Designing a minibinder against bacterial molybdopterin synthase catalytic subunit

The target is the catalytic subunit of bacterial molybdopterin synthase.

Target sequence: MRVRVQREDFDPGAEIAALTDGRTDIGAVVSFTGLVRARNEAAGVAAMTLEHYPGMTERELERIVAQAEDRWPLQGVRVIHRYGTLYPGDRIVLVVTASAHRAAAFEAADFLMDYLKTRAPFWKLEDREDGQTWVAARDSDDTAAERWRNTPPESA

Starting binder: SLAALLERNAREAVRRARAAGLEVLETHRGAPPGEDGRERRPVLLDVRDARGEFYVLFLYDPARDRLVERPVNEDIY

Predicted starting complex, target first:
């Protein structure tokens, strides 16, 4: 399965092996694993909880993977994204691209990561009840315009 | 009712996106099954401007009876 959206952890090495075992048409594999970083703990926050719309998220990730496959000669792609409660050091996301050619594998991985970092439809559930960092309450028109400008351009 | 609230929230989200100059392509709303925190009644819009397509998220703040725009995919990794 090219795309999985799941609560459970994953094994990057096992996913790479699954794409490459028994194949002789792959010359390059690129992988990226995103991890939860430890943050400034002044508030003692240790966890991040991610939400998404089941079904819609998978379709959207399948769509962007299909765009990568259309743009580069790929022999395999794997995208796994977690949701739910994640702690520092936990894996969040895996992208694996496999191609006969090094440049295609790298470029496709970069394309997929640009999407994931900026546009994948996941959001945080705030665990703190202080409620003091809600950006949209400042000025809805100005804030909305600023967010739209931060949307990444579609890549080459 | 919940249905009426969800419909009101979806209309308001669309109105705000259009006021910001966005074309609204699709609206995702309702209480998806699953985790705690999903009770915030999200409305997720698929929108377009001159630079392309992206998502805008609103969550319902029941204490203030209003939608609050929240970041999608901000600072996850």

All structures and effects on binding here come from prediction and scoring of the modelled complexes, not from measurement.

1. The first design carries R70→L in a binder loop, and it scores level with the starting binder, which remains the baseline. R70 forms a salt bridge with target E126, whereas the uncharged leucine rests against target W134. The binder shifts, bringing its L59 and V68 onto that tryptophan too, while its Y77 loses a hydrogen bond to the backbone of target L116. New hydrophobic packing seems to roughly offset the lost polar contacts.

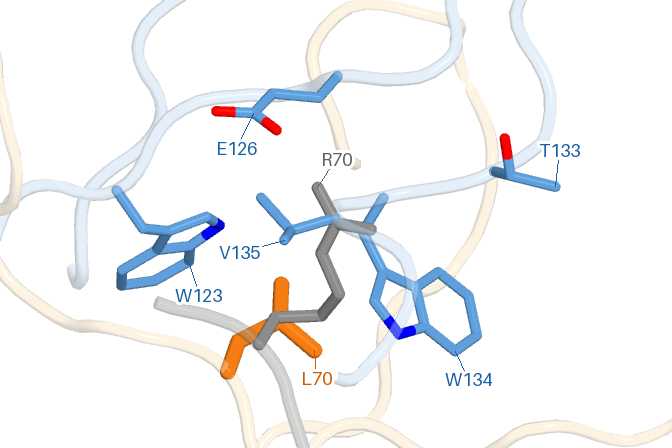
R70→L, with the old side chain in gray, the new one in orange and target residues including E126 and W134 in blue. Each close-up shows one of several predicted models, with close polar atoms joined by dashes; a bond that most other predictions lack is treated as absent in the text.

2. With E35→K, D36→T, R51→K and I76→V, all in loops, the modelled interface deteriorates sharply. The binder cannot be placed reliably, so only the old contacts offer clues. Lysine reverses the charge that pairs binder E35 with target R7, and valine shortens a side chain lying against target L50, I92 and F122. Either could hurt, but neither is tested alone.

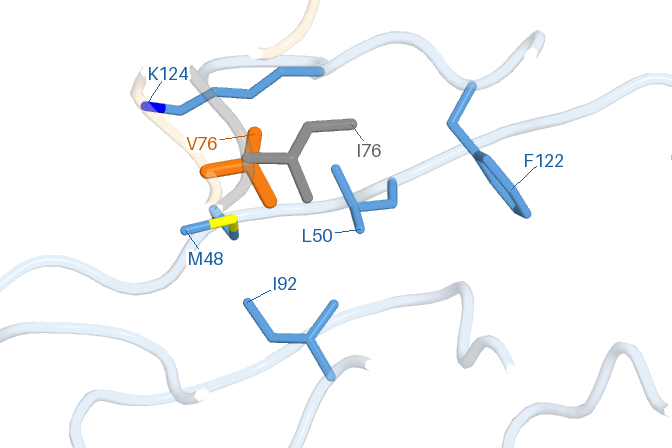
I76→V beside target M48, L50, I92 and F122.

3. The combination R29→F, G37→S, E69→D and P71→A is inferior by the score, and the prediction settles on no trustworthy arrangement. In the baseline, binder R29, E69 and P71 only graze target Y53, A136 and W123, respectively, and binder G37 has no consistent partner. Such light contacts do not explain the loss, though replacing a glycine and a proline may disturb the binder's own backbone.

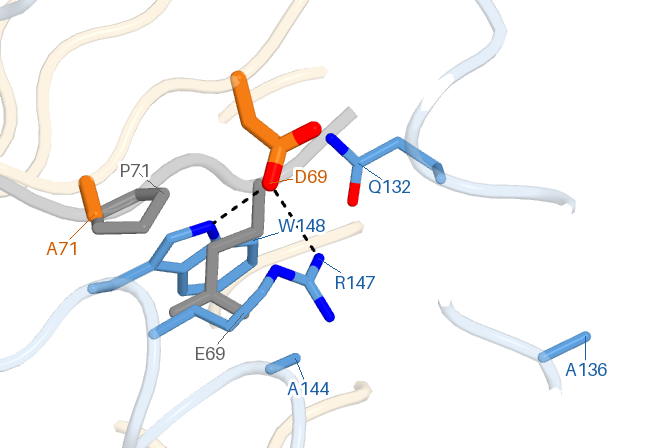
E69→D and P71→A, shown with target Q132, A136 and W148.

4. Mutating the strand positions H28→F, P32→F, G37→E and R40→A makes the modelled interface deteriorate and leaves the binder's placement uncertain. Of the original residues, only H28 is well engaged, lying against target Y53 and M56. Changing it is a plausible cause, but the effects of the four mutations cannot be separated.

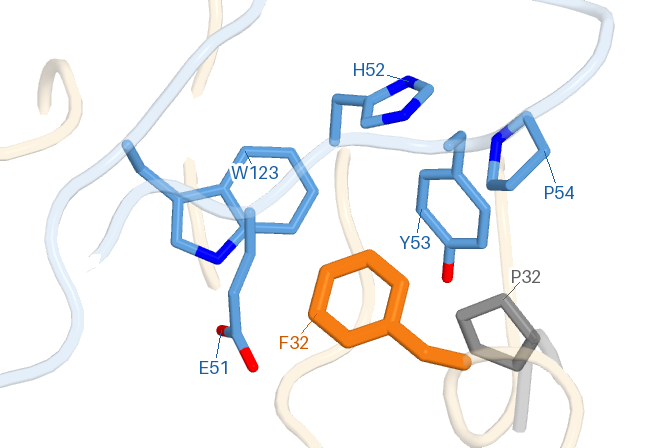
P32→F, laid onto the baseline pose, near target Y53, P54 and W123.

5. R66→N, in the sixth strand, leaves the score essentially unchanged. Neither side chain keeps up any contact with the target. The binder does move, gaining a salt bridge from its D49 to target R149 and losing the one from its R70 to target E126, with no net benefit. The starting binder is still the baseline.

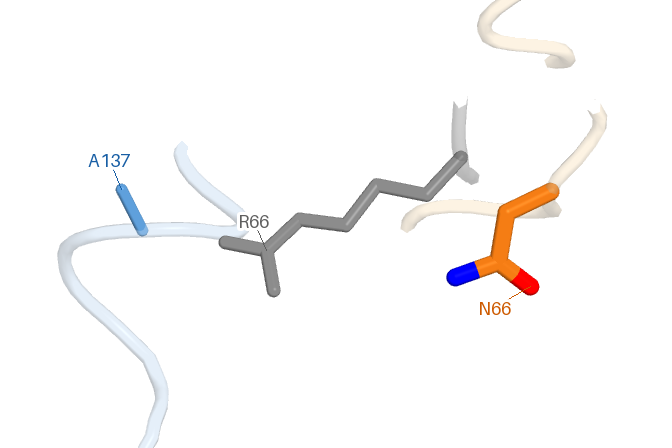
R66→N, shown with target A137.

6. A design with R29→F, Y55→D, L57→A and D75→E is far inferior by the score and yields no dependable pose. In the baseline's fifth strand, Y55 covers target M56, E60 and P121, and L57 meets target W123. Aspartate would put a negative charge beside target E60, and alanine would remove most of the leucine's hydrophobic surface. Both are likely liabilities, although the salt bridge from binder D75 to target R39 may suffer as well.

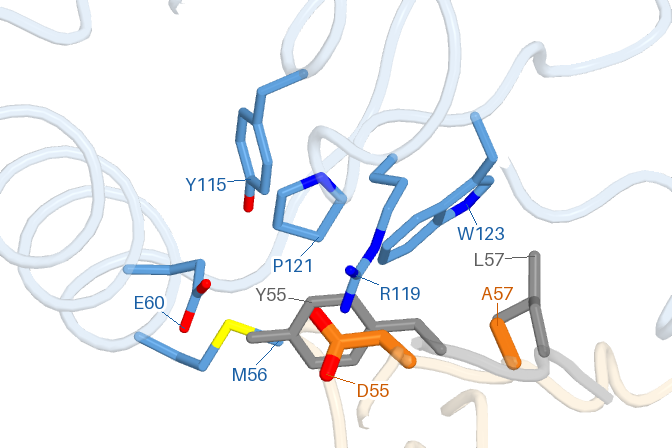
Y55→D and L57→A, laid onto the baseline pose, with target M56, E60, P121 and W123.

7. P42→F, in the fourth strand, makes no real difference to the score. The proline touches target Y53 and W123 and hydrogen-bonds to that tyrosine through its backbone. In a shifted pose, phenylalanine keeps only the packing against the tyrosine, so the extra bulk appears tolerated but unrewarded.

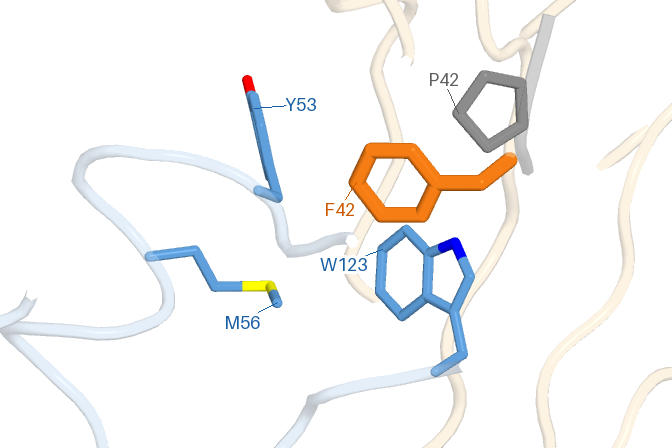
P42→F next to target Y53, M56 and W123.

8. With Y55→M alone, the modelled interface improves, and this design becomes the baseline. Methionine gives up the tyrosine's hydrogen bond to target E60 but still lies against target M56 and E60, now reaches target R119, and makes a backbone-to-backbone hydrogen bond with target T118. As the binder resettles, its L44 meets target P121 and its L59 meets target W123. A slimmer, flexible hydrophobic side chain may let the fifth strand sit more snugly.

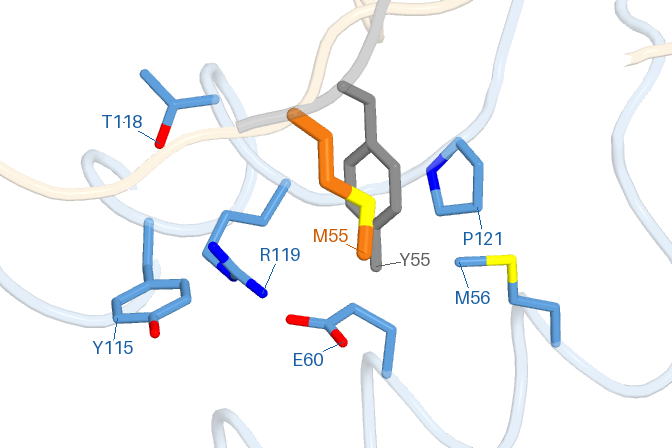
Y55→M among target M56, E60, T118 and R119.

9. Adding F54→A, D61→W, R64→I and D75→T gives a design that is greatly inferior by the score. No reliable complex emerges, but the baseline shows what is at stake. Binder F54 rests on target T118 and W148, binder D61 lies against target W134, and binder D75, in a loop, forms salt bridges with target R39 and K124. Losing the ring, adding bulk or removing the charge could each contribute.

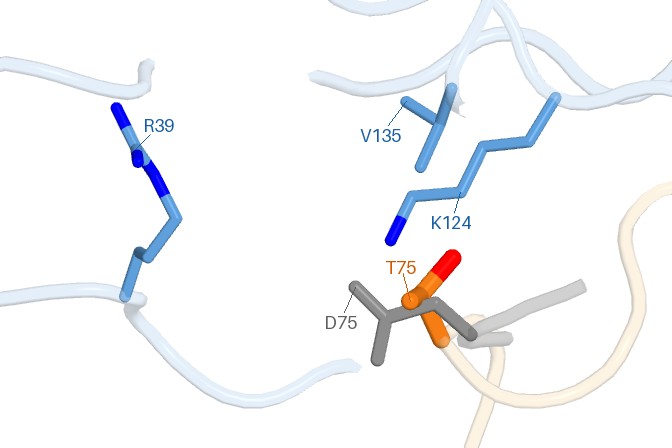
D75→T beside target R39 and K124.

10. Under the single mutation D61→L, in the fifth strand, the modelled interface deteriorates severely. The aspartate sits against target W134, and leucine might seem a natural partner for that ring, yet the binder no longer docks convincingly. The contact alone does not explain this. Perhaps the small polar residue supports the binder's local structure, which would also fit the result of the design containing D61→W.

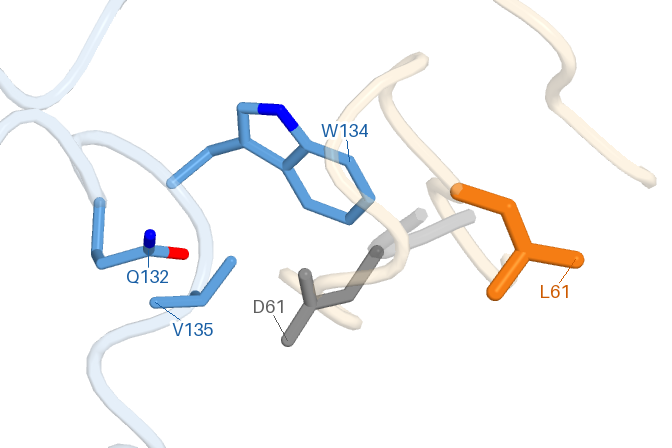
D61→L, laid onto the baseline pose, near target Q132, W134 and V135.

11. P32→F by itself, in the second strand, is superior by the score and joins M55 in the baseline. Proline only brushes target P54, whereas phenylalanine packs against target Y53, P54 and W123, a patch of rings well suited to an aromatic partner. Binder E53 also gains a salt bridge with target R119. The same mutation appears in design 4, where its companions or the different baseline presumably mask its value.

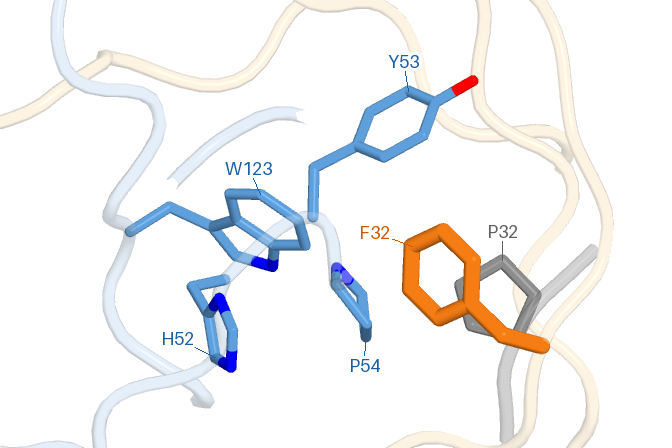
P32→F with target H52, Y53, P54 and W123.

12. When A20→T, L59→R, R70→Y and Y77→V are made together, the modelled interface deteriorates. The binder's terminal Y77 lies in a largely hydrophobic site formed by target F32, G34, H81, I92, V93 and M113, and the shorter valine no longer reaches H81, V93 or M113 there. In the binder's first helix, threonine also loses the contacts A20 makes with target W148 and R149. An underfilled site is a reasonable explanation, though not an isolated one.

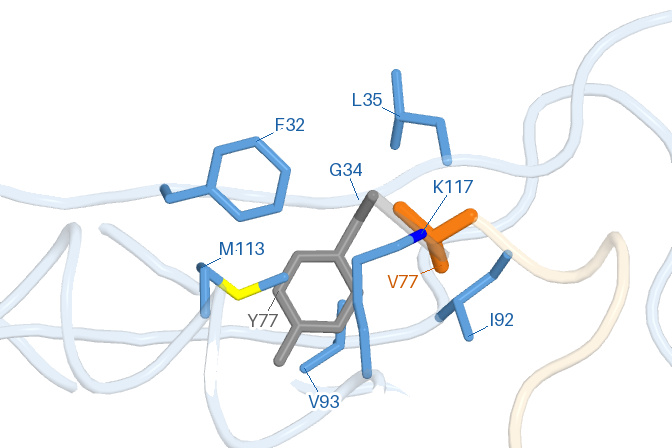
Y77→V among target F32, G34, I92, V93 and M113.

13. The loop mutation E35→H roughly ties with the baseline and is not kept. Histidine loses the salt bridge to target R7, but preserves the packing on target T49 and E51 and the backbone hydrogen bond to the latter. It also touches target L125 as the pose shifts. The charge therefore seems dispensable when the packing survives.

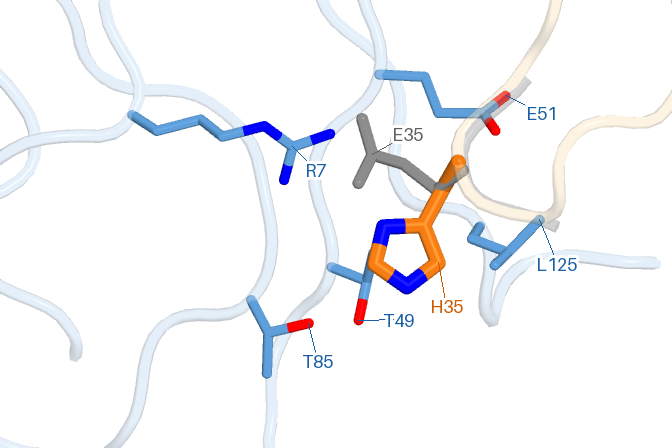
E35→H near target R7, T49, E51 and L125, with the old binder laid onto the new pose.

14. G30→D, R41→Y, M55→L and I76→L together are superior by the score, and all four pass into the baseline. Binder D30 packs against target Y53 in place of glycine's backbone hydrogen bond, while binder position 41, also in a loop, has no lasting contact before or after. L55 retains the backbone bond to target T118 and trades target M56 for P121. L76 stays on target L50 but exchanges target I92 and F122 for M48 and K124. Better-fitting hydrophobic side chains may be responsible, but the whole pose moves and no single mutation can take the credit.

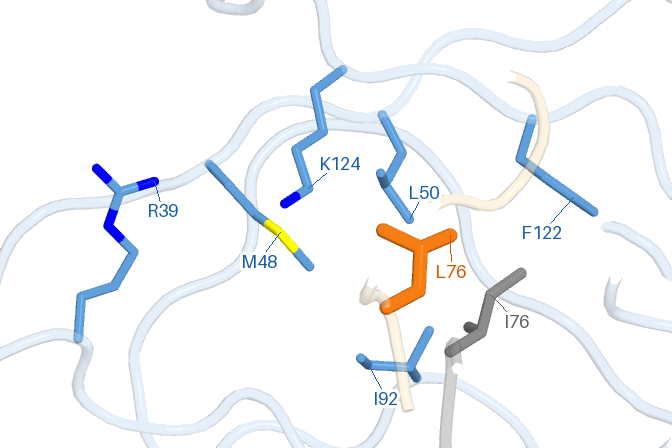
I76→L with target M48, L50, I92, F122 and K124.

15. After E35→D, the modelled interface deteriorates. The salt bridge to target R7 and the backbone hydrogen bond to target E51 both survive. However, the shorter side chain loses its packing on target T49, E51 and G84, and its carboxylate now sits close to the negative charge of that glutamate. Read alongside the neutral histidine result, this suggests that reach and packing matter more here than simply keeping an acid.

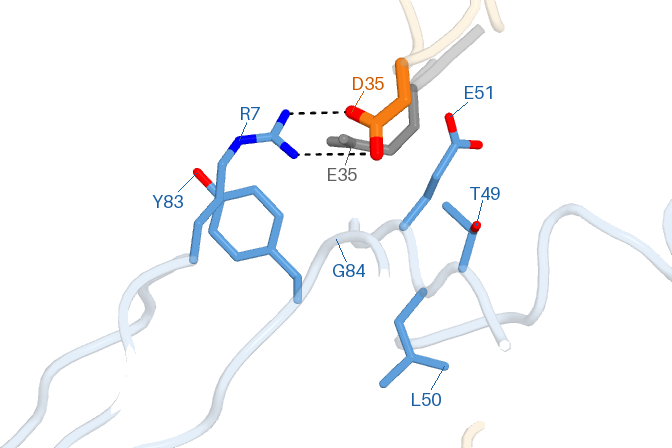
E35→D beside target R7, T49, E51 and G84.

16. F32→I in the binder is inferior by the score. Isoleucine still meets target P54 and W123 but loses target Y53, and the backbone bond between binder L55 and target T118 disappears too. Since both proline and isoleucine trail phenylalanine, hydrophobicity alone seems insufficient, and the broad ring is probably what spans this patch.

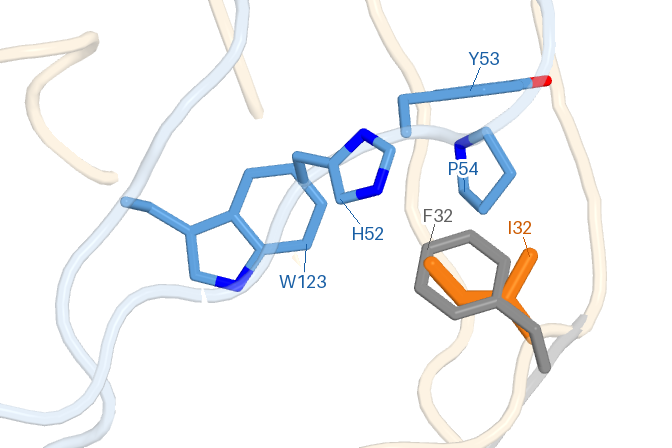
F32→I near target Y53, P54 and W123, with the old binder laid onto the new pose.

17. With L76→F the score holds steady, so leucine stays. Phenylalanine keeps the contacts with target M48, L50 and K124 and adds target F122 and W123. Elsewhere, hydrogen bonds are lost between binder L55 and target T118 and between binder Y77 and target H81. The site has room for a ring, but those losses may cancel the added packing.

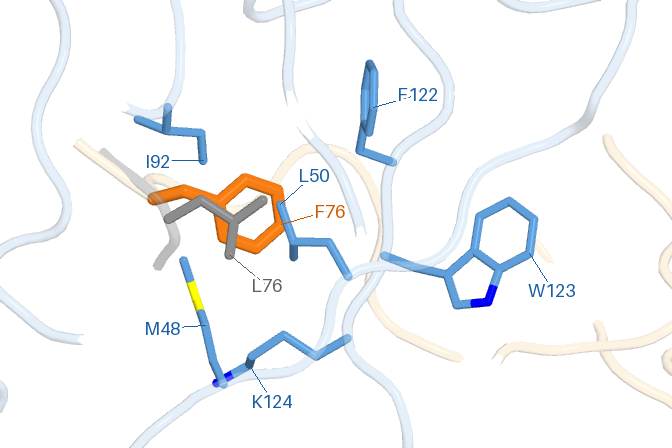
L76→F among target M48, L50, F122, W123 and K124.

18. P42→A comes out on a par with the baseline and is not carried forward. Alanine lies against target Y53 just as proline does. With phenylalanine also neutral here, the position appears fairly indifferent to side-chain size.

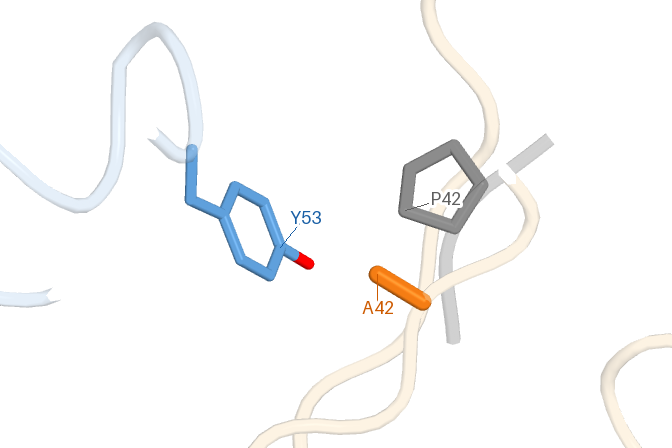
P42→A next to target Y53.

19. The fourth-strand mutation D49→E is inferior by the score. Aspartate has no stable target partner, and glutamate only skims target W148, so the local contacts explain little. The cost may come from the accompanying shift: binder F54 leaves target R138, and binder E69 loses its packing and hydrogen bond with target W134, pairing with target R147 instead.

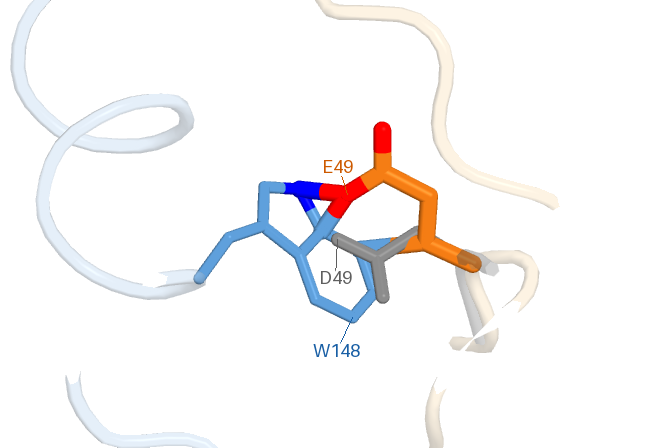
D49→E near target W148, with the old binder laid onto the new pose.

The best design overall is design 14, which differs from the start by G30→D, P32→F, R41→Y, Y55→L and I76→L. It is far superior to the starting binder by the score, and its interface is predicted with confidence.

Final sequence: SLAALLERNAREAVRRARAAGLEVLETHRDAFPGEDGRERYPVLLDVRDARGEFLVLFLYDPARDRLVERPVNEDLY

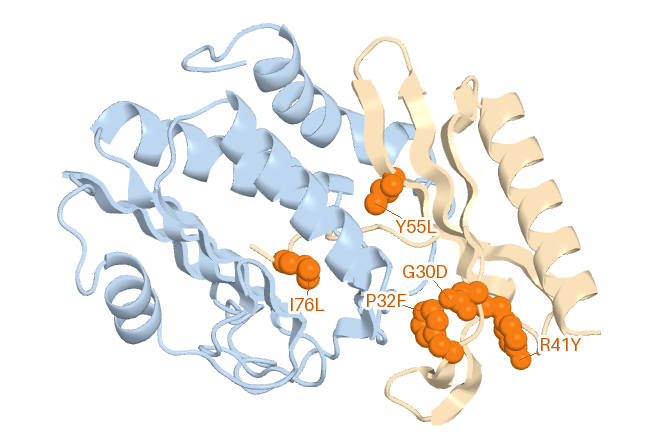
The final complex, with the target in pale blue, the binder in pale orange and the side chains that differ from the start as orange spheres.

For this target, the predictions favor a binder that covers the surface around target Y53, P54, M56, P121 and W123 with well-fitted nonpolar groups. The clearest evidence supports an aromatic ring at binder position 32 and a medium-sized hydrophobic residue, methionine or leucine, at 55, where the backbone can bond to target T118. Binder H28, L44, L57 and L59 complete that cover. At the binder's tail, the models favor leucine or phenylalanine at 76 and retain a large aromatic at 77, reaching target H81, I92, V93 and M113, while binder N73 bonds to the target backbone.

Around this core, binder position 35 does best with glutamate or histidine, either of which packs on target T49 and E51. The final model also pairs binder E26, D46 and D75 with target R59, R119 and R37, though these salt bridges are not tested individually. Binder positions 42 and 66 tolerate the substitutions tried. The predictions argue against aspartate at 35, isoleucine at 32, glutamate at 49 and especially leucine at 61. Less certainly, because the evidence comes from combined mutations, they also disfavor an acid at 55 and smaller side chains at 54, 57, 76 and 77.